The binder covers a patch of helix, strand and loop, rich in arginine, on a LexA repressor DNA-binding domain-containing protein from Streptomyces. The target sequence may represent just one domain of that protein.

Target: MAGRSVRLVPDRAPGVAESALPAEYQRILVAVRQAAGPVATRQIGEVLGLEVGVRGKLEPLRGKLTKLADRGWLHKRPDGRFTVRP

Starting minibinder, 93 residues: SLEDYSVQELRDFLKAILEDLQEMKEKDDDDVPEIYDDMKNAYAIIKELVRRGALSAEFANEMERLTRIFKALKGKGVSKSTIINHLKKVLGI

The predicted pose of the binder on its target:
């Protein structure tokens, strides 16, 4: 498809529902939304059942969080913690 | 943009970074990418505080040096304790 960019994680925009995201990204948003406040990557990993103390286990999650923040689904605070966008 | 936060908000972000590093040290967690992200975030905040005249430039210079060494040696040149101690000095605690 010439000239069209296909993204698994679309930019947040009017008319783009969370259901457009892959299921694993949706679970991340749920975890951040249900937190009592801004959450660190390790805390999100714990909620998702990852072995957070094992070297390298958080790397995929870290990449997904960065992508969600870059595309407007999350806010990444200056301290590196995440909240959902209002 | 860091410009939009008060000095106290910026200091609170540094406290949150310090807490993250302290937790990793307590659990003997050696998550190099997370430590590096913490260092980069702290450095950006310290630079902004220096820009405002709220911190001496030496604090930013030291943080830059630690961050550069940590990256170059893939975490082996700078301990969590060293980073924690520097952040405590920045915060005056």
């Amino acid at each position: 498809m010439a000239g069209r960019s296909v993204r698994l994680v679309p930019d947040r925009a009017p008319g783009v529902a969370e259901s457009a995201l892959p299921a694993e990204y949706q679970r991340i948003l749920v975890a951040v939304r249900q937190a009592a406040g801004p959450v660190a990557t390790r805390q999100i990993g714990e909620v998702l059942g990852l072995e957070v103390g094992v070297r390298g286990k958080l790397e995929p999650l870290r990449g997904k969080l960065t992508k969600l923040a870059d595309r407007g689904w999350l806010h990444k605070r200056p301290d590196g913690r995440f909240t959902v966008r209002p | 943009s860091l410009e939009d936060y008060s000095v106290q908000e910026l200091r609170d972000f540094l406290k949150a970074i310090l807490e993250d590093l302290q937790e990793m040290k307590e659990k003997d967690d050696d998550d190099v990418p997370e430590i590096y992200d913490d260092m980069k975030n702290a450095y950006a905040i310290i630079k902004e505080l220096v820009r405002r005249g709220a911190l001496s430039a030496e604090f930013a210079n030291e943080m830059e040096r630690l961050t550069r060494i940590f990256k170059a040696l893939k975490g082996k040149g700078v301990s969590k304790s060293t980073i924690i101690n520097h952040l405590k000095k920045v915060l005056g605690i």

One side of the patch is the target's Pro78-Asp79 turn, flanked by Arg77, Gly80 and Arg81. The other is helical and presents Arg42, Glu59 and Arg62. Every structure and effect described here is computed, and none is measured. Mutations are all in the binder, and each mutant is compared with its parent, the best design up to that point.

## Mutant 1: p.Asp37Pro + p.Asn41Val

In the binder's second helix, Asp37 grazes target Arg62 and Asn41 brushes the turn. This variant is predicted to lose much of its affinity. It cannot be placed reliably on the target, perhaps because proline disrupts the helix, though Val41 may share the blame.

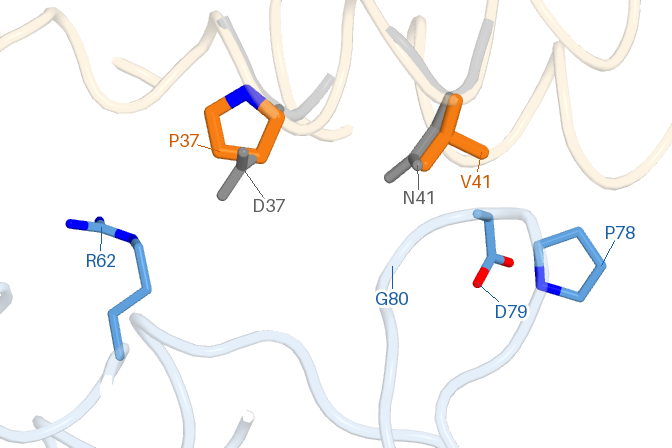
Mutations p.Asp37Pro + p.Asn41Val overlaid on the parent's pose, with old side chains gray, new ones orange, and target Arg62, Pro78, Asp79 and Gly80 blue. Here and below, any dashes link polar atoms that lie close in one sampled model; some don't hold up in repeat predictions, and the text doesn't count them.

## Mutant 2: p.Asp29Glu + p.Glu34Ala

Loop residue Asp29 lightly touches target Arg42 and Val52, while Glu34 forms a salt bridge with target Arg62. With both mutations applied, predicted binding is maintained, and the parent stays. Glu29 now pairs with Arg42, which may offset the bridge that Ala34 cannot make.

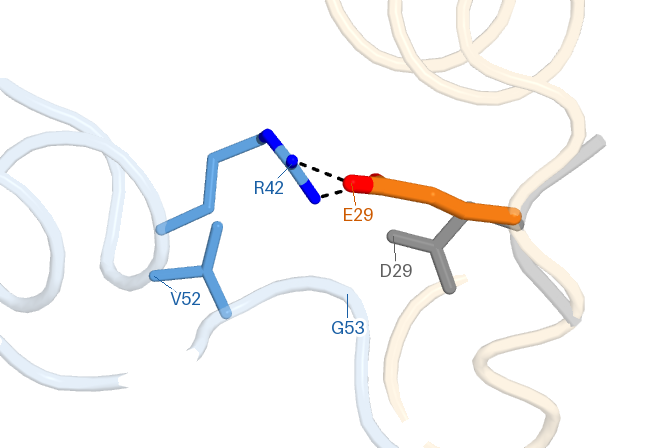
Mutation p.Asp29Glu beside target Arg42, Val52 and Gly53.

## Mutant 3: p.Ile45Tyr

Ile45, in the second helix, rests against target Pro78. For this mutation, computed binding is much lower. No dependable binding mode emerges, and the likely reason is that tyrosine's ring is too bulky for the space isoleucine fills.

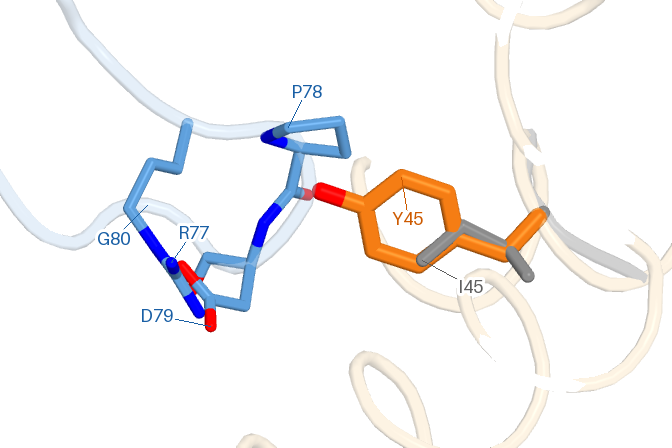
Mutation p.Ile45Tyr overlaid on the parent's pose, near target Arg77 through Gly80.

## Mutant 4: p.Lys27Ser + p.Asn41Gln

Loop residue Lys27 skims target Glu46, and Asn41 sits at the edge of the turn. The binder is predicted to be far looser than the parent. Its placement is uncertain, so contacts offer no explanation, although a longer side chain at 41 might crowd the turn.

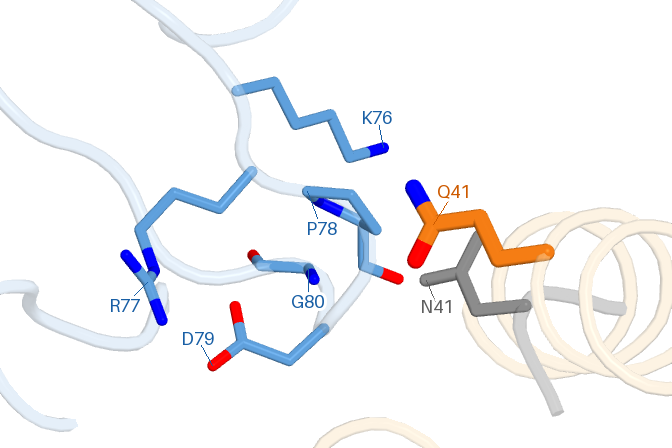
Mutation p.Asn41Gln with target Lys76 through Gly80.

## Mutant 5: p.Glu19Phe + p.Asn41His

Glu19, in the first helix, forms a salt bridge with target Arg81, while Asn41 only just reaches the turn. The variant loses predicted affinity. His41 presses against target Pro78, Asp79 and Gly80, but Phe19 hardly meets Arg81, and binder Ala16 loses its packing there too. The added contact at the turn either fits poorly or fails to repay these losses.

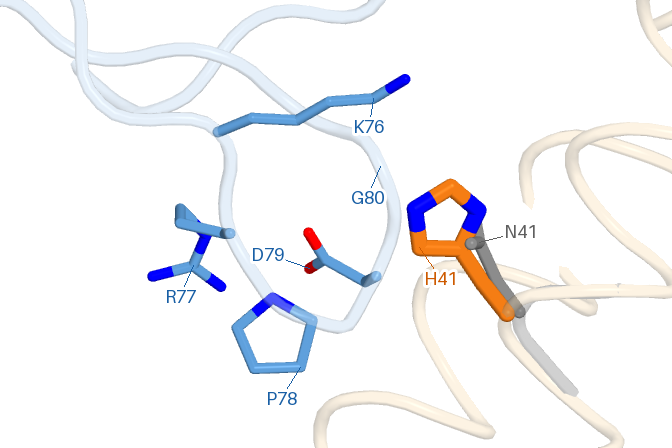
Mutation p.Asn41His with target Lys76 through Gly80.

## Mutant 6: p.Ala16Val

Ala16, in the first helix, lies against target Asp79 and Arg81. With valine there, modelled binding is enhanced, and this mutant becomes the parent. Val16 keeps the same partners and probably fills the space beside them more fully. The gain comes even though binder Asp20 loses its salt bridge to target Arg42.

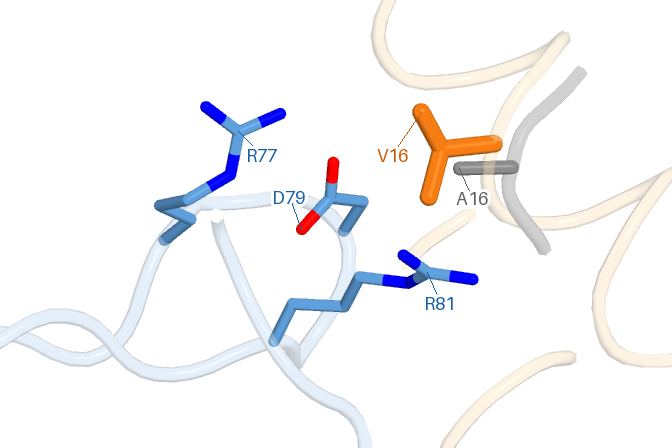
Mutation p.Ala16Val beside target Arg77, Asp79 and Arg81.

## Mutant 7: p.Asp30Pro + p.Asp37Gln

Neither loop residue Asp30 nor helical Asp37 touches the target consistently in this parent. For the pair, expected binding is lower. Gln37 grazes target Lys76, and target Arg42 trades binder Asp29 for Glu23. Proline may reshape the loop, and removing acids may weaken attraction to this basic surface.

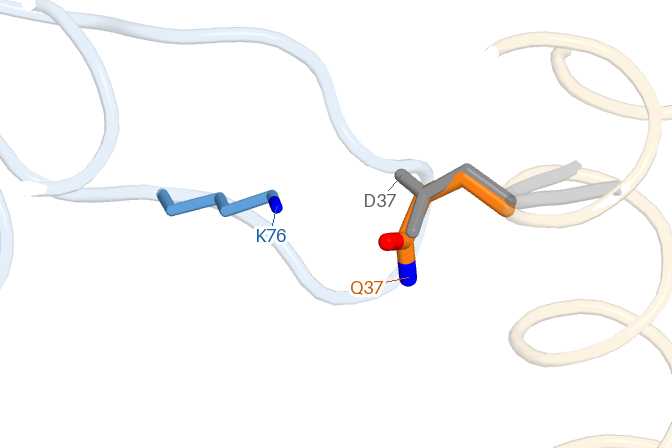
Mutation p.Asp37Gln beside target Lys76.

## Mutant 8: p.Pro33Glu

Pro33, near the start of the second helix, leans on target Glu59. The mutant is computed to bind more loosely than the parent. Glu33 makes only glancing contact with Glu59, so the cost plausibly comes from lost packing and from setting one acid near another.

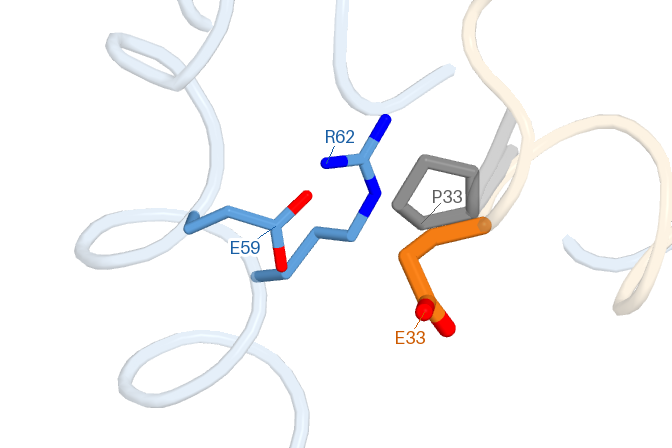
Mutation p.Pro33Glu beside target Glu59 and Arg62.

## Mutant 9: p.Pro33Glu + p.Lys74Asp

Pro33 contacts target Glu59, whereas loop residue Lys74 has no regular partner on the target. This variant keeps its predicted affinity and is not carried forward. Glu33 and Asp74 both form salt bridges with target Arg55, which may offset the repulsion between Glu33 and Glu59. Salt bridges elsewhere also rearrange, blurring that reading.

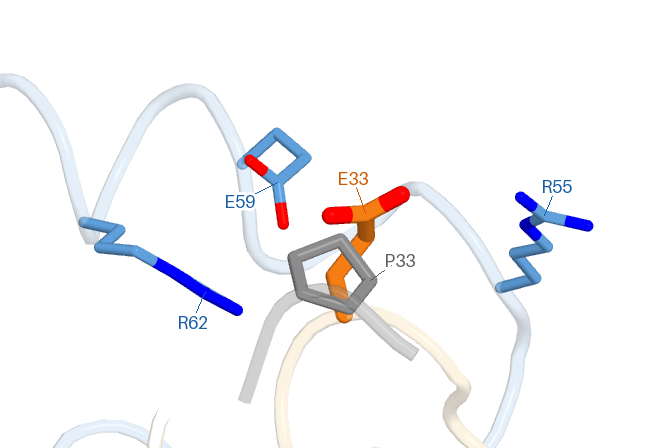
Mutation p.Pro33Glu with target Arg55, Glu59 and Arg62.

## Mutant 10: p.Gln8Arg + p.Pro33Glu

Gln8, in the first helix, makes no lasting target contact, and Pro33 sits against target Glu59. With these mutations applied, binding is expected to hold, and the parent is retained. Glu33 lies against Glu59 despite their like charges, while Arg8 finds no partner. The contacts do not explain how Arg8 would offset p.Pro33Glu.

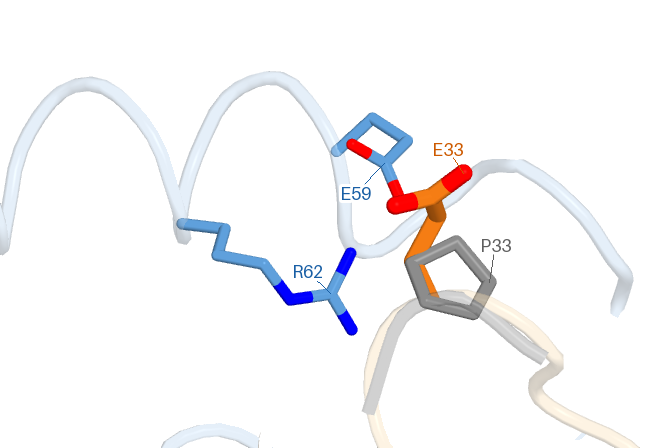
Mutation p.Pro33Glu near target Glu59 and Arg62.

## Mutant 11: p.Leu2Gly + p.Phe13Ile

Leu2, near the binder's amino terminus, touches target Pro78, and first-helix Phe13 covers target Arg77, Pro78 and Asp79. For this pair, predicted binding is far lower. The complex has no well-defined arrangement. Both mutations shrink nonpolar side chains around Pro78, a likely cause, but their shares cannot be separated.

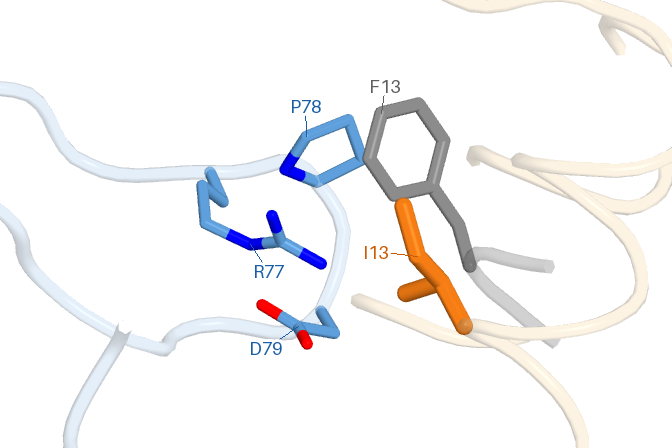
Mutation p.Phe13Ile beside target Arg77, Pro78 and Asp79.

## Mutant 12: p.Asp20Leu + p.Asp37Tyr

In this parent, first-helix Asp20 pairs with target Arg81, and Asp37 has no stable target contact. The binder is predicted to be tighter, and both mutations pass into the new parent. Tyr37 lies against target Arg62, Lys76 and Gly80 and hydrogen bonds to the Gly80 backbone, while binder Glu34 settles against target Leu58 and Arg62. Leu20 only skims the surface, so tyrosine seems the likelier contributor, though it is not tested alone.

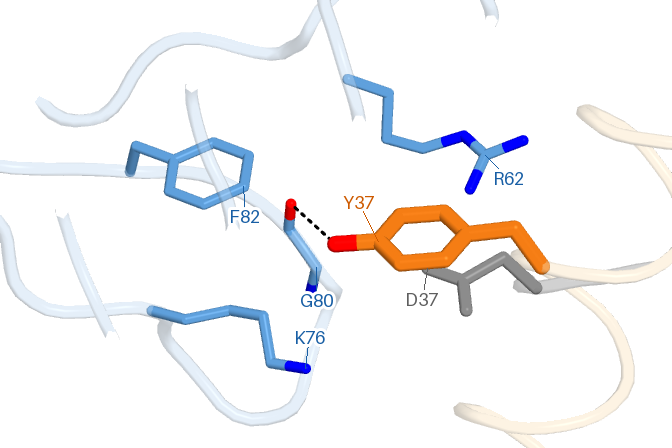
Mutation p.Asp37Tyr with target Arg62, Lys76, Gly80 and Phe82.

## Mutant 13: p.Glu34Asp

Glu34 lies along target Leu58 and Arg62 and forms a salt bridge with the latter. The aspartate variant loses computed affinity. Asp34 keeps the bridge but not the packing, and binder Asp31 loses its bridge to target Arg42. In this parent, reach apparently matters beyond charge alone.

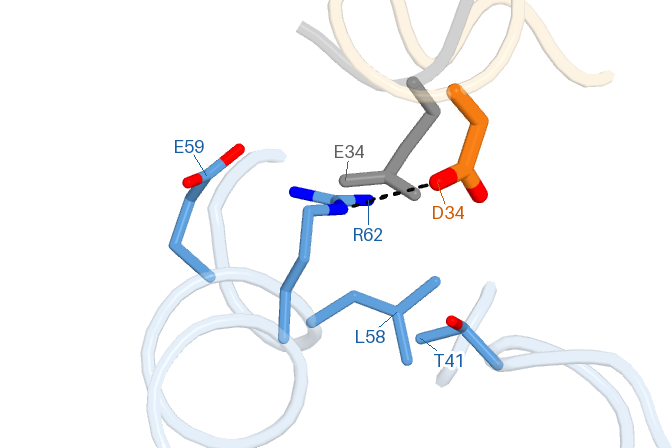
Mutation p.Glu34Asp with target Thr41, Leu58, Glu59 and Arg62.

## Mutant 14: p.Phe13Glu + p.Glu34Ile

Phe13 covers target Pro78 and Asp79, and Glu34 engages target Leu58 and Arg62. With both replaced, modelled binding is sharply reduced. No trustworthy placement remains. An acid facing Asp79 and the loss of a partner for Arg62 could each contribute.

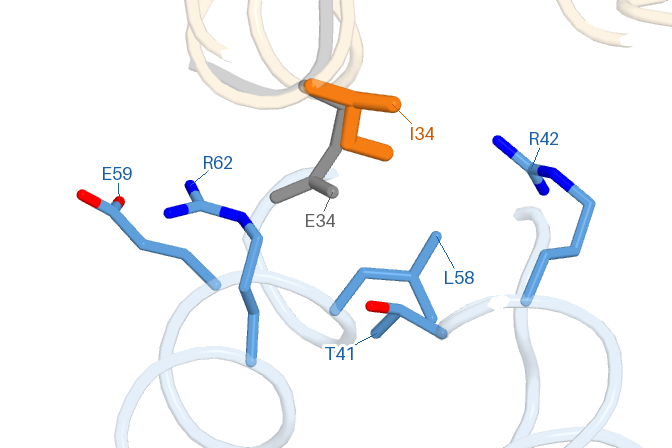
Mutation p.Glu34Ile overlaid on the parent's pose, near target Leu58, Glu59 and Arg62.

## Mutant 15: p.Tyr5Trp + p.Asp31Trp

Both positions are in loops, with Tyr5 against target Pro78 and Asp31 paired with target Arg42. For the double tryptophan mutant, expected binding is much lower. Its position on the target is unresolved. Either large ring may fit badly, and Trp31 cannot supply the salt bridge.

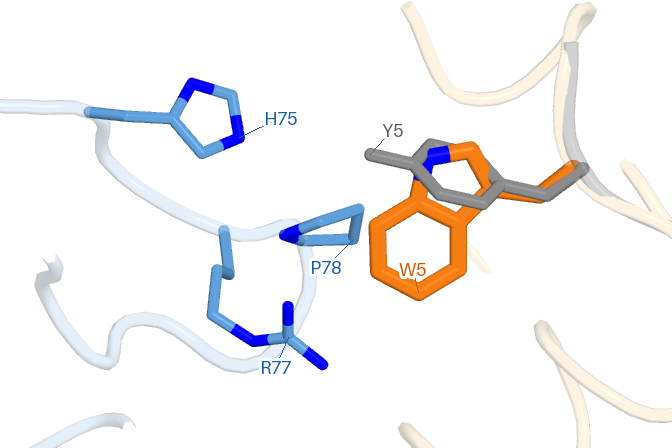
Mutation p.Tyr5Trp overlaid on the parent's pose, near target His75, Arg77 and Pro78.

## Mutant 16: p.Asp28Gly + p.Tyr37Asn

Loop residue Asp28 brushes target Arg42, and Tyr37 spans target Arg62, Lys76 and Gly80. The binder is modelled as looser than the parent. Gly28 makes no persistent contact, and Asn37 merely grazes Arg62, without the hydrogen bond to Gly80. This supports a role for the tyrosine, although glycine may also loosen the loop.

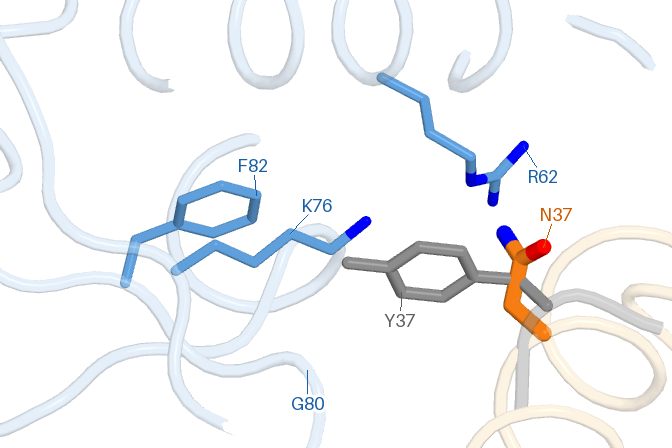
Mutation p.Tyr37Asn with target Arg62, Lys76, Gly80 and Phe82.

## Mutant 17: p.Glu34Thr + p.Asn41Leu

Glu34 meets target Leu58 and Arg62, while Asn41 lightly touches the turn. This variant suffers a large loss of predicted affinity. It adopts no reliable binding mode. Threonine is short, uncharged and a poor helix former, but every other mutant that replaces Asn41 also falls behind, so either change could be responsible.

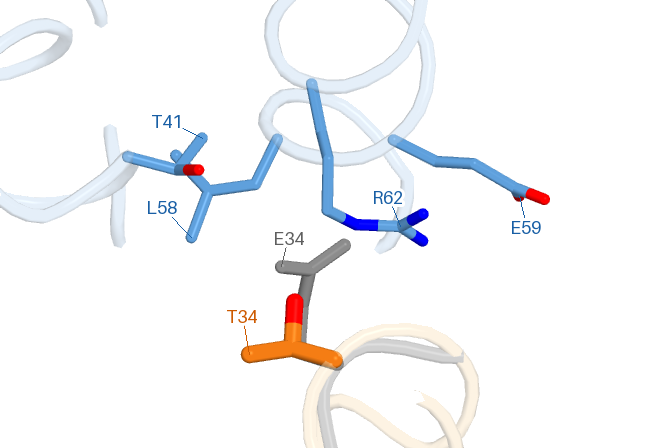
Mutation p.Glu34Thr overlaid on the parent's pose, near target Thr41, Leu58, Glu59 and Arg62.

## Mutant 18: p.Val16Asn + p.Asp28Pro

Val16 rests on target Asp79 and Arg81, and Asp28 just reaches target Arg42. With these mutations applied, computed binding is maintained, and the parent stays. Pro28 has no regular target contact. Asn16 gives up the packing on Arg81 but both touches and hydrogen bonds to Asp79, suggesting that a polar residue of similar size can stand in for valine.

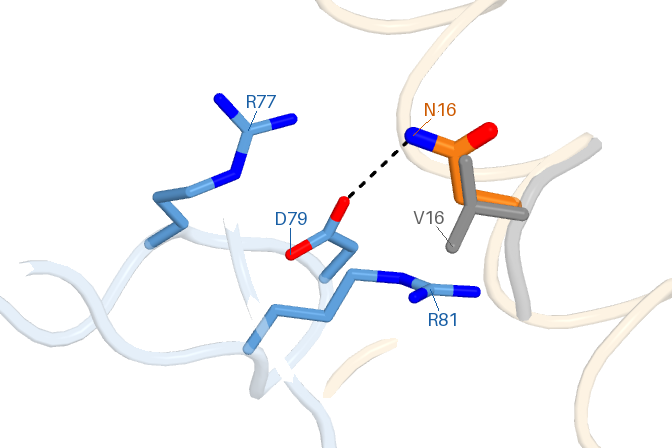
Mutation p.Val16Asn beside target Arg77, Asp79 and Arg81.

## Mutant 19: p.Tyr5Phe + p.Lys74Asp

Tyr5 lies against target Pro78, and Lys74 has no consistent target contact. For this pair, predicted binding is higher, and both mutations are kept. Phe5 preserves the Pro78 contact, and Asp74 forms a salt bridge with target Arg55. Binder Asp28 also closes on target Arg42, Asp31 hydrogen bonds to the backbone of target Gly56, and the Pro33 backbone to target Arg62. Charge reversal near Arg55 is a plausible cause, but removing the tyrosine hydroxyl may also help.

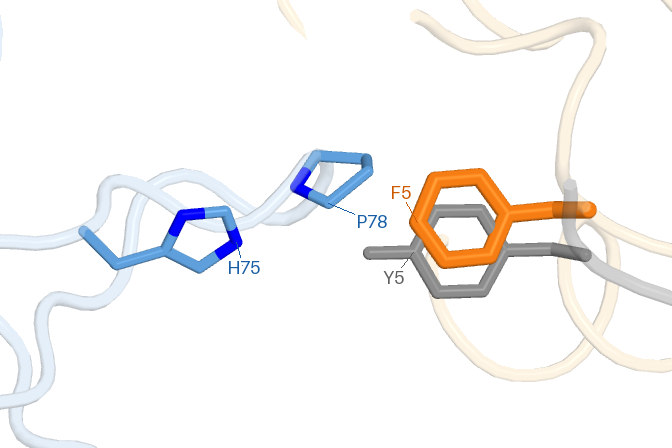
Mutation p.Tyr5Phe beside target His75 and Pro78.

## The resulting design and the target's preferences

The best design is mutant 19, which carries p.Tyr5Phe + p.Ala16Val + p.Asp20Leu + p.Asp37Tyr + p.Lys74Asp. It is predicted to bind far better than the starting design, with a confidently modelled interface.

Final sequence: SLEDFSVQELRDFLKVILELLQEMKEKDDDDVPEIYYDMKNAYAIIKELVRRGALSAEFANEMERLTRIFKALDGKGVSKSTIINHLKKVLGI

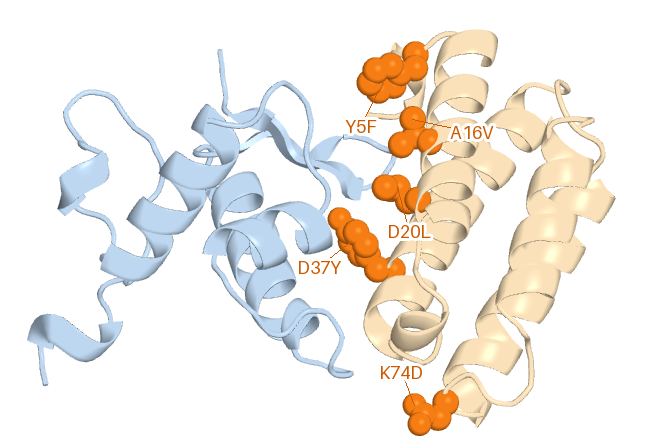
The whole final complex, with the target pale blue, the binder pale orange and side chains that differ from the start as orange spheres.

At the target's Pro78-Asp79 turn, the predictions favor a close nonpolar cover, supplied by binder Leu2, Phe5, Phe13, Ile17 and Ile45. Binder position 16 does better with valine than alanine, and asparagine appears tolerated. Position 37 seems best served by tyrosine, which arrives together with Leu20 and reaches both target Arg62 and the Gly80 backbone.

Around the target's arginines, the predictions favor well-placed acids: binder Asp28 and Asp31 for Arg42, Asp74 for Arg55, and Glu34 for Arg62. Glutamate outperforms aspartate at 34, although alanine is tolerated alongside Glu29 in the starting design. Opposite target Glu59, binder Pro33 is a safer choice than an acid.

The single mutations that the predictions argue against are tyrosine at 45, aspartate at 34 and glutamate alone at 33. Less certainly, because the evidence comes from paired mutations, they also discourage replacing Asn41, stripping nonpolar bulk from positions 2 and 13, putting tryptophan at 5 and 31, and placing proline at 37 within the second helix.